A methionine sits midway along a target helix, between a glutamate and a histidine on the helix surface, with a β-strand running close by. Helix and strand form most of the site on this target, an Lrp/AsnC family transcriptional regulator from Pseudomonadota. The binder is a helical minibinder of 83 residues. All structures and binding outcomes here are computed predictions, not measurements.

Target sequence: MKVMHDKRLDTADIRILAHLLKNAKASNHELAEVAFLSPSQCHRRVKRLESLQIIRGYTVQLDPQALGQEITIFVNVSLDAHGSNPALRFSESIRGVPEVIECFSLTGETDYLIKARLPSLKAMSEFLMHRLMSVPGVGSIKTSVVVEEIECLPSLPADLLEQARREAQ

Starting binder sequence: SPDDRGLRYKEGFELIKKYGDDDALREFDRLVRRAERALEAARRARKYGGPEERRRRFEELERAVRALERFFRKWGAIYRAAQ

Predicted starting complex, target first:
């Protein structure tokens, strides 16, 4: 069975989602044009996608430099094998820290990958020393400073896009 | 609601001030300035430089960040011992 059976999406759903990825403020009338549905049908489709948590929410993208966040970093964190439950302690220490944009538990030689934003290299230095390296159980860190962010546009999985493309022909 | 994140950043700097001396604070300033210059150079090399200049400037930035991390390891150990 193909992945599409498990996702419960039809072509109209795919067109709605693809358009919302480009413009989340699209009206039901705009969605109707791309999905070939009525505006009321689009409204019900969007509500269903939200209730199923296929649409998990809406947000905005902000320019970090406009907010004074001049530095983006990635930190690889390796935990010490000793000590009581170091993964839980690290997870609790990181939860809710506003400078931390993303945190991932990884396979391989590092245990976590953190993405953080900070106003300066001095602020970065204080964050690393005070927040990360001071946490019991942290064995080592390796910090990479982002030199350039390369824009990657959000998209749907290729098989879903191919389905929508074929039916448009 | 932790609205005092700025105070916690000051705590890190205050740790160096509390347990370090003037030489330690000057070394911290030098390491930060080195990293700032290296970051500027890496950004310029990414935008205007060729592949060898980009590699050289990225390596300089990495070395500057590693030097900061070594400095932090020293003072992080002091902070943990003070807990």
């Amino acid at each position: 069975m193909k992945v599409m059976h498990d996702k419960r999406l039809d072509t109209a759903d795919i067109r709605i989602l693809a358009h919302l990825l480009k413009n989340a403020k699209a009206s039901n009338h705009e969605l109707a044009e791309v999905a070939f549905l009525s505006p009321s049908q689009c409204h019900r489709r969007v509500k269903r996608l939200e209730s199923l948590q296929i649409i998990r929410g809406y947000t905005v993208q902000l320019d970090p430099q406009a907010l004074g966040q001049e530095i983006t970093i990635f930190v690889n964190v390796s935990l010490d094998a000793h000590g009581s439950n170091p993964a839980l302690r690290f997870s609790e220490s990181i939860r809710g820290v506003p400078e931390v944009i993303e945190c991932f538990s990884l396979t391989g030689e590092t245990d976590y990958l953190i993405k953080a934003r900070l106003p300066s290299l001095k602020a970065m230095s204080e964050f690393l020393m005070h927040r990360l390296m001071s946490v019991p159980g942290v064995g080592s860190i390796k910090t990479s400073v982002v030199v350039e962010e390369i824009e990657c546009l959000p998209s749907l999985p290729a098989d879903l896009l191919e389905q929508a493309r074929r039916e448009a022909q | 609601s932790p609205d005092d994140r700025g105070l916690r950043y000051k705590e890190g700097f205050e740790l160096i001030k509390k347990y370090g001396d003037d030489d330690a604070l000057r070394e911290f300033d030098r390491l930060v300035r080195r990293a700032e210059r290296a970051l500027e150079a890496a950004r310029r090399a990414r935008k205007y430089g060729g592949p060898e200049e980009r590699r050289r400037r990225f390596e300089e930035l990495e070395r500057a960040v590693r030097a900061l991390e070594r400095f932090f390891r020293k003072w992080g150990a002091i902070y943990r011992a003070a807990q």

In the starting model, binder Ile16 and Phe72 meet that methionine, target Met129. Binder helix 1 lies against the target helix, while helix 2 reaches from target Leu121 and Lys122 to Val147 and Glu148. Helix 3 touches both the target helix and the strand around Thr143. Every substitution is in the binder, and each candidate is built on the running best, initially the starting design.

## Candidate 1: E69D

In silico, E69D should not alter affinity for the target. Binder Glu69, in helix 3, hydrogen-bonds to the backbone and side chain of target Thr143. Aspartate, one methylene shorter, keeps those bonds and also rests against target Lys142 and Thr143. Either carboxylate appears able to reach the strand, and the starting design remains the running best.

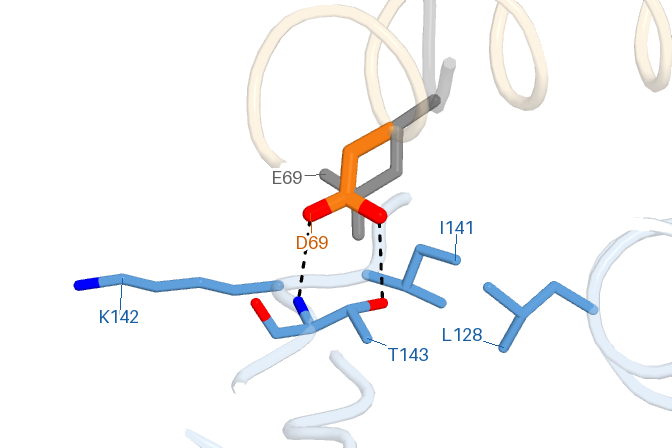
E69D, with the old side chain in gray, the new one in orange, and target Leu128, Ile141, Lys142 and Thr143 in blue. Dashes in these pictures mark polar contacts in a single prediction; a bond that most other predictions lack is treated as absent in the text.

## Candidate 2: K10N

Per the model, K10N probably does not alter affinity for the target. Binder Lys10, in helix 1, only grazes target Glu126, whereas asparagine settles against it. The closer fit may be offset by losing a positive charge near an acid. The substitution is not kept.

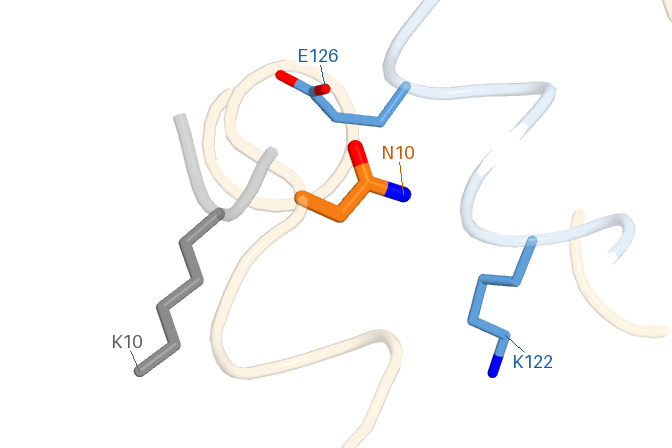
K10N beside target Lys122 and Glu126.

## Candidate 3: V65S

Predicted affinity following V65S, with the running best as reference, decreases. Binder Val65, in helix 3, sits against target Thr143, and with serine the complex cannot be placed reliably, so there are no new contacts to read. A small polar side chain plausibly covers the strand less well than a branched nonpolar one. Val65 stays.

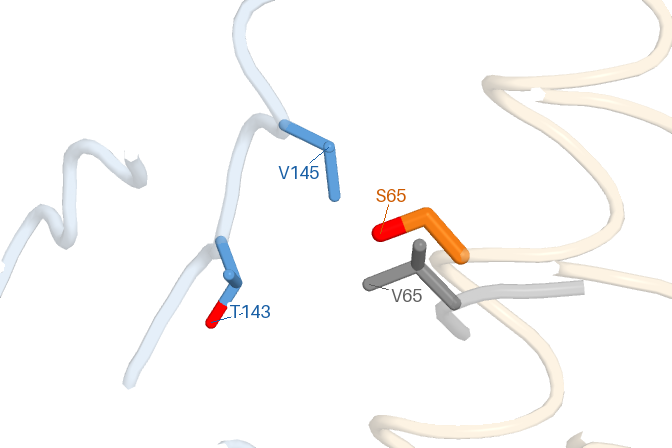
V65S with target Thr143 and Val145.

## Candidate 4: R8T and E69D

In silico, R8T with E69D should lower affinity for the target. Beforehand, binder Arg8, in the loop preceding helix 1, lies near the similarly charged target Arg131, and binder Glu69 bonds to target Thr143. The candidate yields no dependable pose, so contacts cannot explain the drop. E69D alone is neutral, which points to threonine or the pairing in this background. Neither substitution is kept.

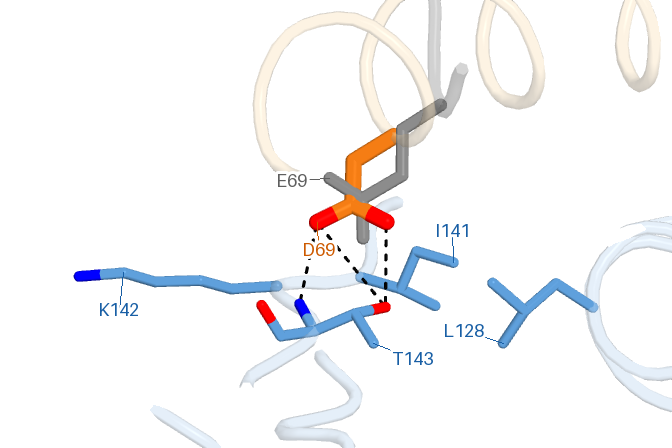
The E69D substitution with target Leu128, Ile141, Lys142 and Thr143.

## Candidate 5: E69D and R73L

Per the model, E69D with R73L probably leaves affinity unchanged. Binder Asp69 preserves the hydrogen bonds to target Thr143. One turn along helix 3, Leu73 leans on target Met133 as arginine does, though binder Phe72 loses touch with that methionine. Leucine may simply stand in for the aliphatic stem of arginine. The running best is unchanged.

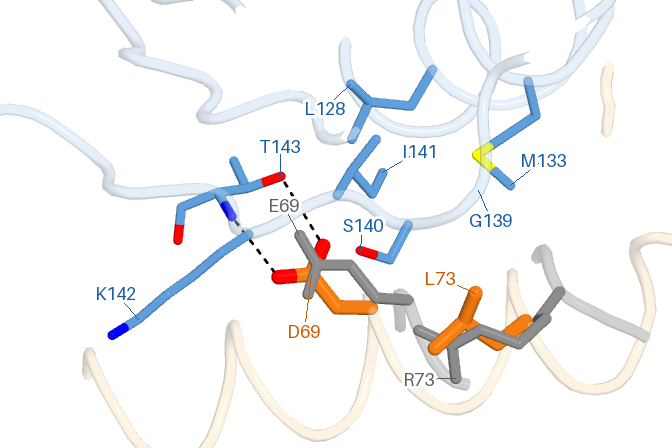
E69D and R73L with target Leu128, Met133 and Gly139 through Thr143.

## Candidate 6: E11L

Relative to the running best, modelled affinity is maintained after E11L. Binder Glu11, in helix 1, lies against target His130, while leucine finds no lasting partner. Binder Arg46 also slips off target Val147. These contacts seem to matter little here, and the substitution is set aside.

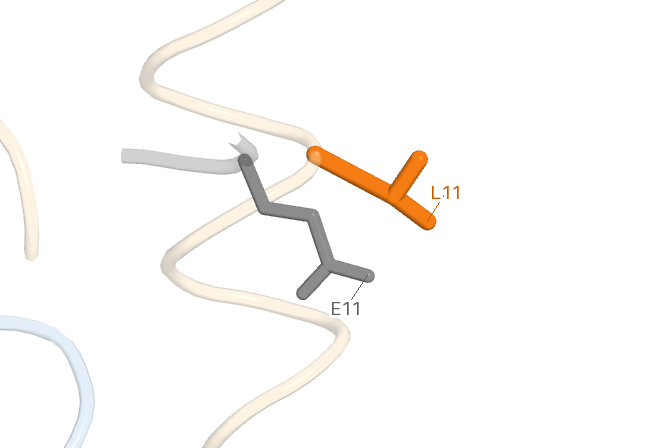
E11L, with the old binder laid onto the new pose and no target residue close enough to draw.

## Candidate 7: R5G

In silico, R5G should leave affinity where it is. Binder position 5, in the N-terminal loop, has no consistent contact with the target as either arginine or glycine. Binder Tyr9 picks up target Ala123, to no evident benefit. Arg5 stays.

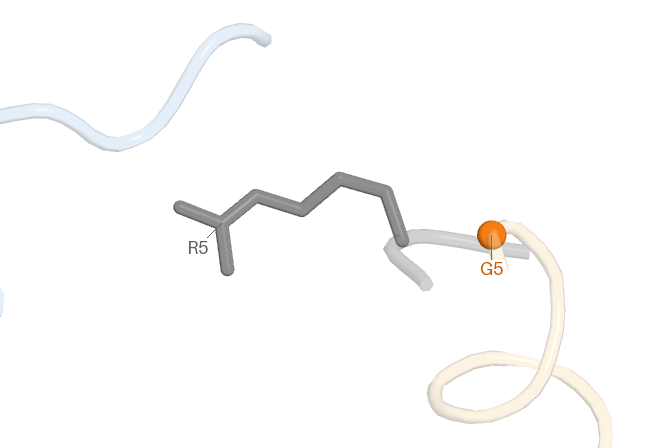
R5G, with the old binder overlaid on the new pose and no target residue within drawing range.

## Candidate 8: R8Q and E69D

Per the model, R8Q with E69D probably has no effect on affinity. Binder Gln8 removes the positive charge near target Arg131 and only brushes that residue, Glu99 and His130. Binder Asp69 keeps its hydrogen bonds and fits against target Ile141, Lys142 and Thr143. Elsewhere, binder Ala42 leaves target Val147, and the charge of binder Arg66 no longer lies close to target Lys142. Easing these repulsions is apparently not enough, and the pair is not adopted.

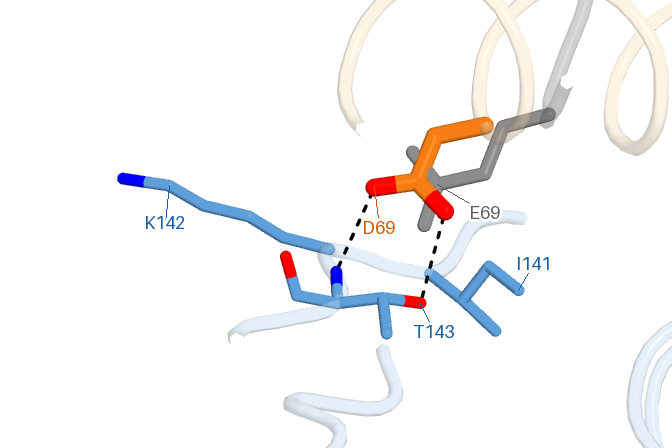
The E69D substitution with target Ile141, Lys142 and Thr143.

## Candidate 9: E69D and F72A

Following E69D and F72A, predicted affinity increases by a large margin over the running best. Binder Phe72, in helix 3, presses against target Ser125, Leu128, Met129 and Met133, while alanine touches only Leu128 and Met129. Binder Asp69 again lies along target Ile141 to Thr143 with its hydrogen bonds intact. Around them the interface grows: binder Phe28 and Phe71 reach target Met129, and binder Val65 reaches target Val145.

A reasonable inference is that the phenyl ring props the surfaces apart, and a methyl group lets its neighbours close in. Since E69D alone is neutral, F72A looks like the deciding change, although it is not tested alone and may depend on the shorter acid. Both substitutions enter the new running best.

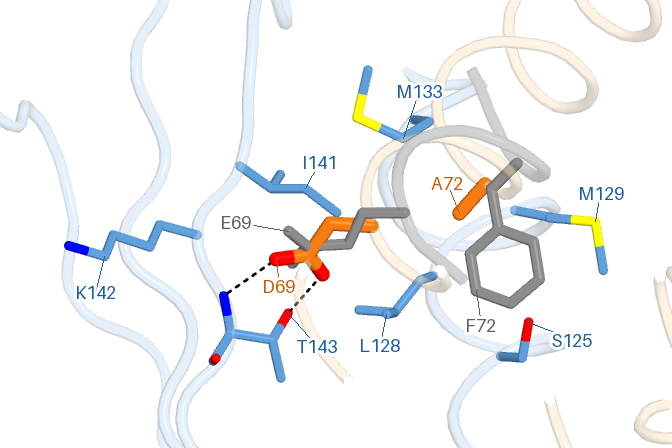
E69D and F72A with target Ser125, Leu128, Met129, Met133 and Ile141 through Thr143.

## Candidate 10: G20M

In silico, G20M should raise affinity for the target. Binder Gly20, in the loop after helix 1, makes no stable contact, whereas methionine extends to target Met129. Binder Phe13 gains target Glu126 and Met129, and binder Ile16 gains target His130, while binder Trp75 gives up Met129. The flexible nonpolar side chain probably helps enclose the target methionine and seat helix 1. G20M is carried forward.

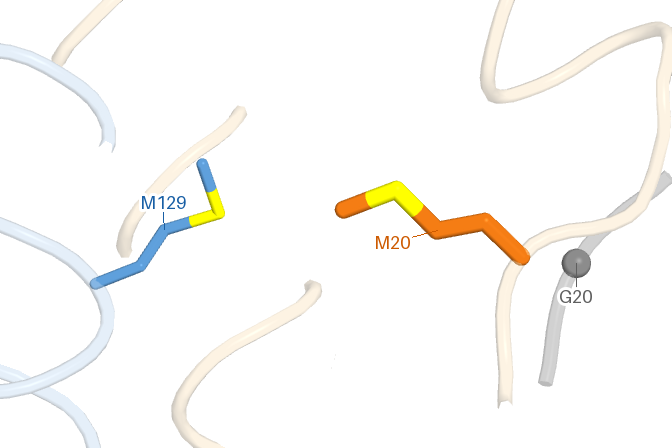
G20M beside target Met129.

## Candidate 11: R73E

Per the model, R73E probably does not alter affinity. Binder Glu73 retains the contact with target Met133, adds Ser140 and Ile141, and hydrogen-bonds to the Ile141 backbone. Meanwhile, binder Arg66 and Arg80 lose their bonds to the backbones of target Thr143 and Val138, respectively. Gains and losses may cancel, and Arg73 stays.

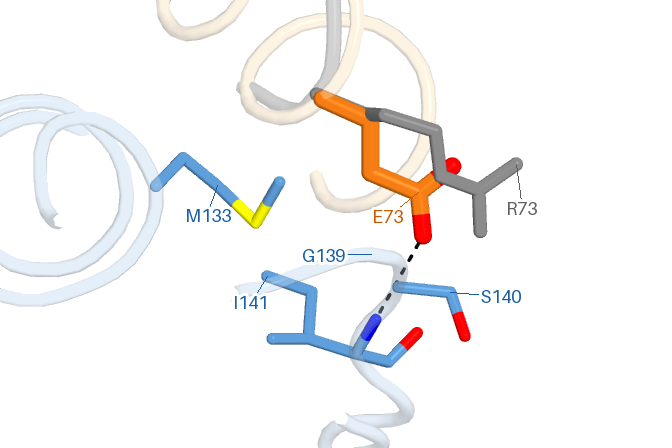
R73E with target Met133, Gly139, Ser140 and Ile141.

## Candidate 12: Y9F

With the running best as reference, computed affinity holds steady after Y9F. Binder Tyr9, in helix 1, contacts target Glu99, Glu126, Phe127 and Arg131 and hydrogen-bonds to the backbone of Ala123. Phenylalanine lacks the hydroxyl and merely skims target His130 and Arg131. The contacts do not explain why so much can be lost without cost. The substitution is not kept.

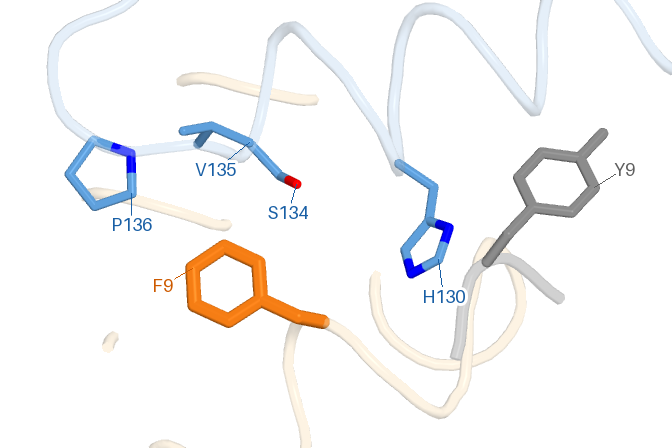
Y9F, with the old binder laid onto the new pose, and target His130, Ser134, Val135 and Pro136.

## Candidate 13: G6M

In silico, G6M should not change affinity for the target. Neither glycine nor methionine at binder position 6, in the N-terminal loop, engages the target persistently. Added nonpolar bulk presumably needs a surface to settle on. Gly6 stays.

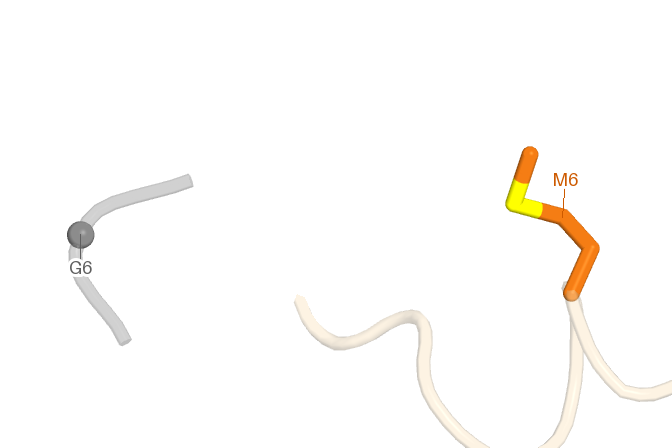
G6M, with the old binder superposed on the new pose and no target residue near enough to show.

## Candidate 14: R8T

Per the model, R8T probably boosts affinity for the target. Binder residue 8 makes only glancing contact with target His130, before and after. The changes fall elsewhere: binder Leu7 now rests on target His130 and hydrogen-bonds through its own backbone to target Arg131, and binder Tyr9 adds target Leu118. Binder Arg80 loses its bond to the backbone of target Val138.

Threonine may favor a loop shape that presents its neighbours to the target. Any such effect depends on context, since candidate 4 also carries Thr8 and Asp69 but lacks Ala72 and Met20, and is predicted to lose affinity. R8T joins the running best.

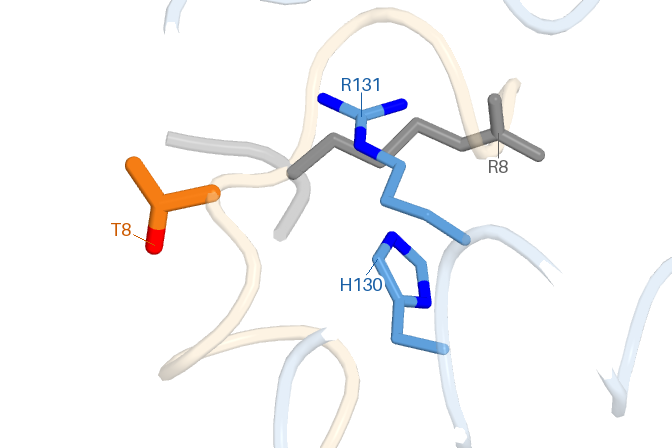
R8T near target His130 and Arg131.

## Candidate 15: R66L

Expected affinity after R66L matches that of the running best. Binder Arg66, in helix 3, lies along target Lys142 and hydrogen-bonds to the backbone of Thr143, while leucine holds no regular contact. Removing a positive charge beside the lysine may compensate for the lost bond. Arg66 stays.

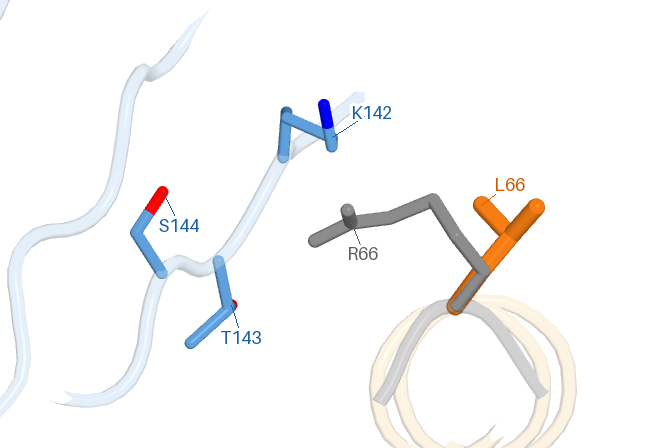
R66L with target Lys142, Thr143 and Ser144.

## Candidate 16: R66L and R73A

In silico, R66L with R73A should not alter affinity. Binder Leu66 again lets go of the strand. Binder Ala73 still touches target Met133 but cannot make arginine's hydrogen bond to the backbone of target Gly139. Neither arginine seems essential, and the running best stands.

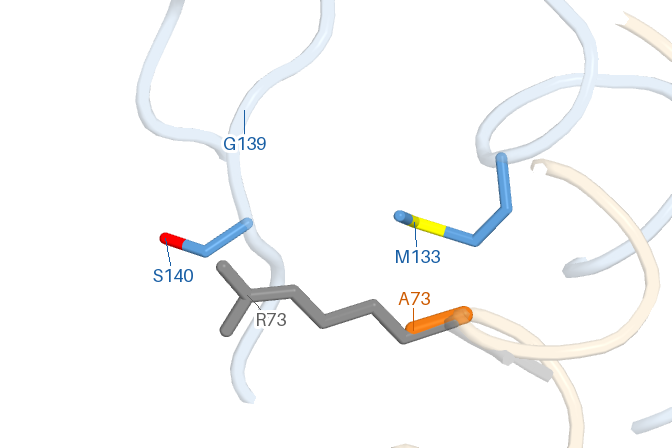
The R73A substitution with target Met133, Gly139 and Ser140.

## Candidate 17: Y9S

Per the model, Y9S probably leaves affinity as it is. Binder Tyr9 spreads across target Glu99, Leu118, Ala123, Glu126 and Phe127. Serine keeps Phe127 and hydrogen-bonds to Glu99, while binder Met20 loses contact with target Met129. The new bond may repay some of the lost packing, but the contacts do not fully account for the result. Tyr9 stays.

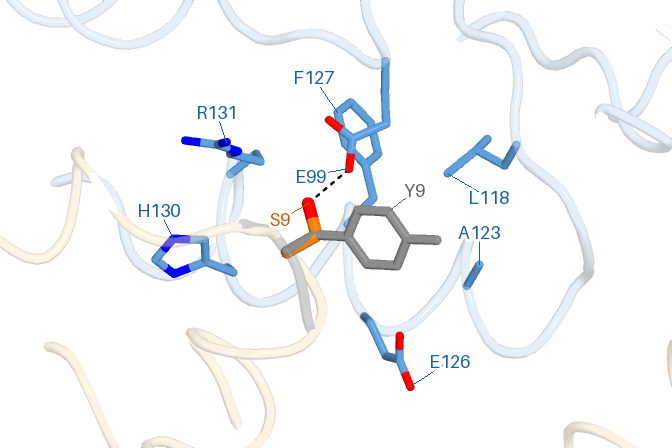
Y9S with target residues including Glu99, Leu118, Ala123, Glu126 and Phe127.

## Candidate 18: T8N

Predicted affinity following T8N, against the running best, is maintained. Like threonine, binder Asn8 lightly touches target His130, and it also brushes Arg131. Binder Leu7 trades its packing against target His130 for a backbone hydrogen bond to it, and the backbone of binder Arg5 bonds to target Arg131. The loop seems to have another, comparable way of lying on the target. Thr8 stays.

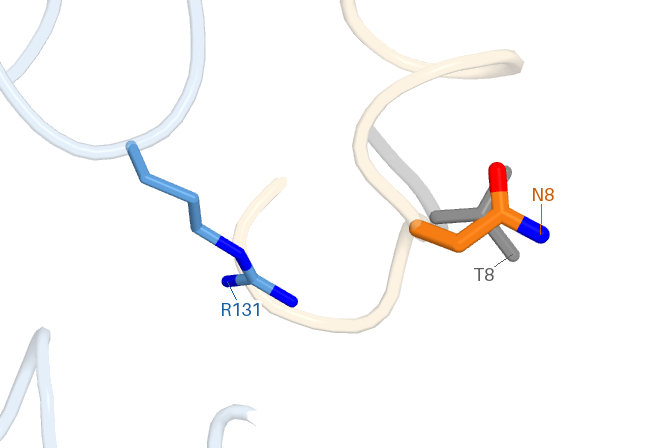
T8N beside target Arg131.

## The overall best design

Candidate 14 is the overall best. It carries R8T, G20M, E69D and F72A, and is predicted to bind far better than the start, with a confidently modelled interface.

Final binder sequence: SPDDRGLTYKEGFELIKKYMDDDALREFDRLVRRAERALEAARRARKYGGPEERRRRFEELERAVRALDRFARKWGAIYRAAQ

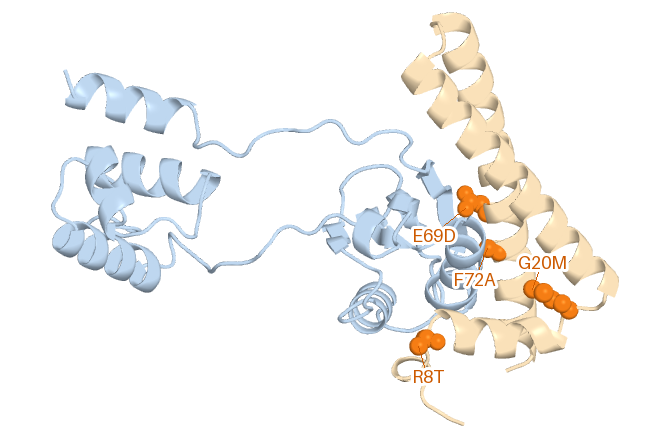
The final complex, with the target in pale blue, the binder in pale orange and the side chains that differ from the start as orange spheres.

## What this target wants from a binder

The predictions favor a close nonpolar enclosure of target Met129, formed by binder Phe13, Ile16, Met20, Phe28, Phe71 and Ala72. Size has to suit the position: a small side chain at 72, tested alongside Asp69, and a long, flexible one at 20. Along the target strand, they favor a nonpolar residue such as valine at binder position 65, and both acids tried at 69 hydrogen-bond to target Thr143. Binder helix 2 extends the interface over target Leu121, Lys122, Val147 and Glu148, though no substitution tests it.

At binder position 8, threonine is favored over arginine once Ala72 and Met20 are present, and asparagine does about as well. Binder positions 5, 6, 9, 10, 11, 66 and 73 tolerate the substitutions tried without predicted gain. The models argue against a bulky ring at 72, against serine at 65, and against assuming that a loop substitution behaves the same way in every background.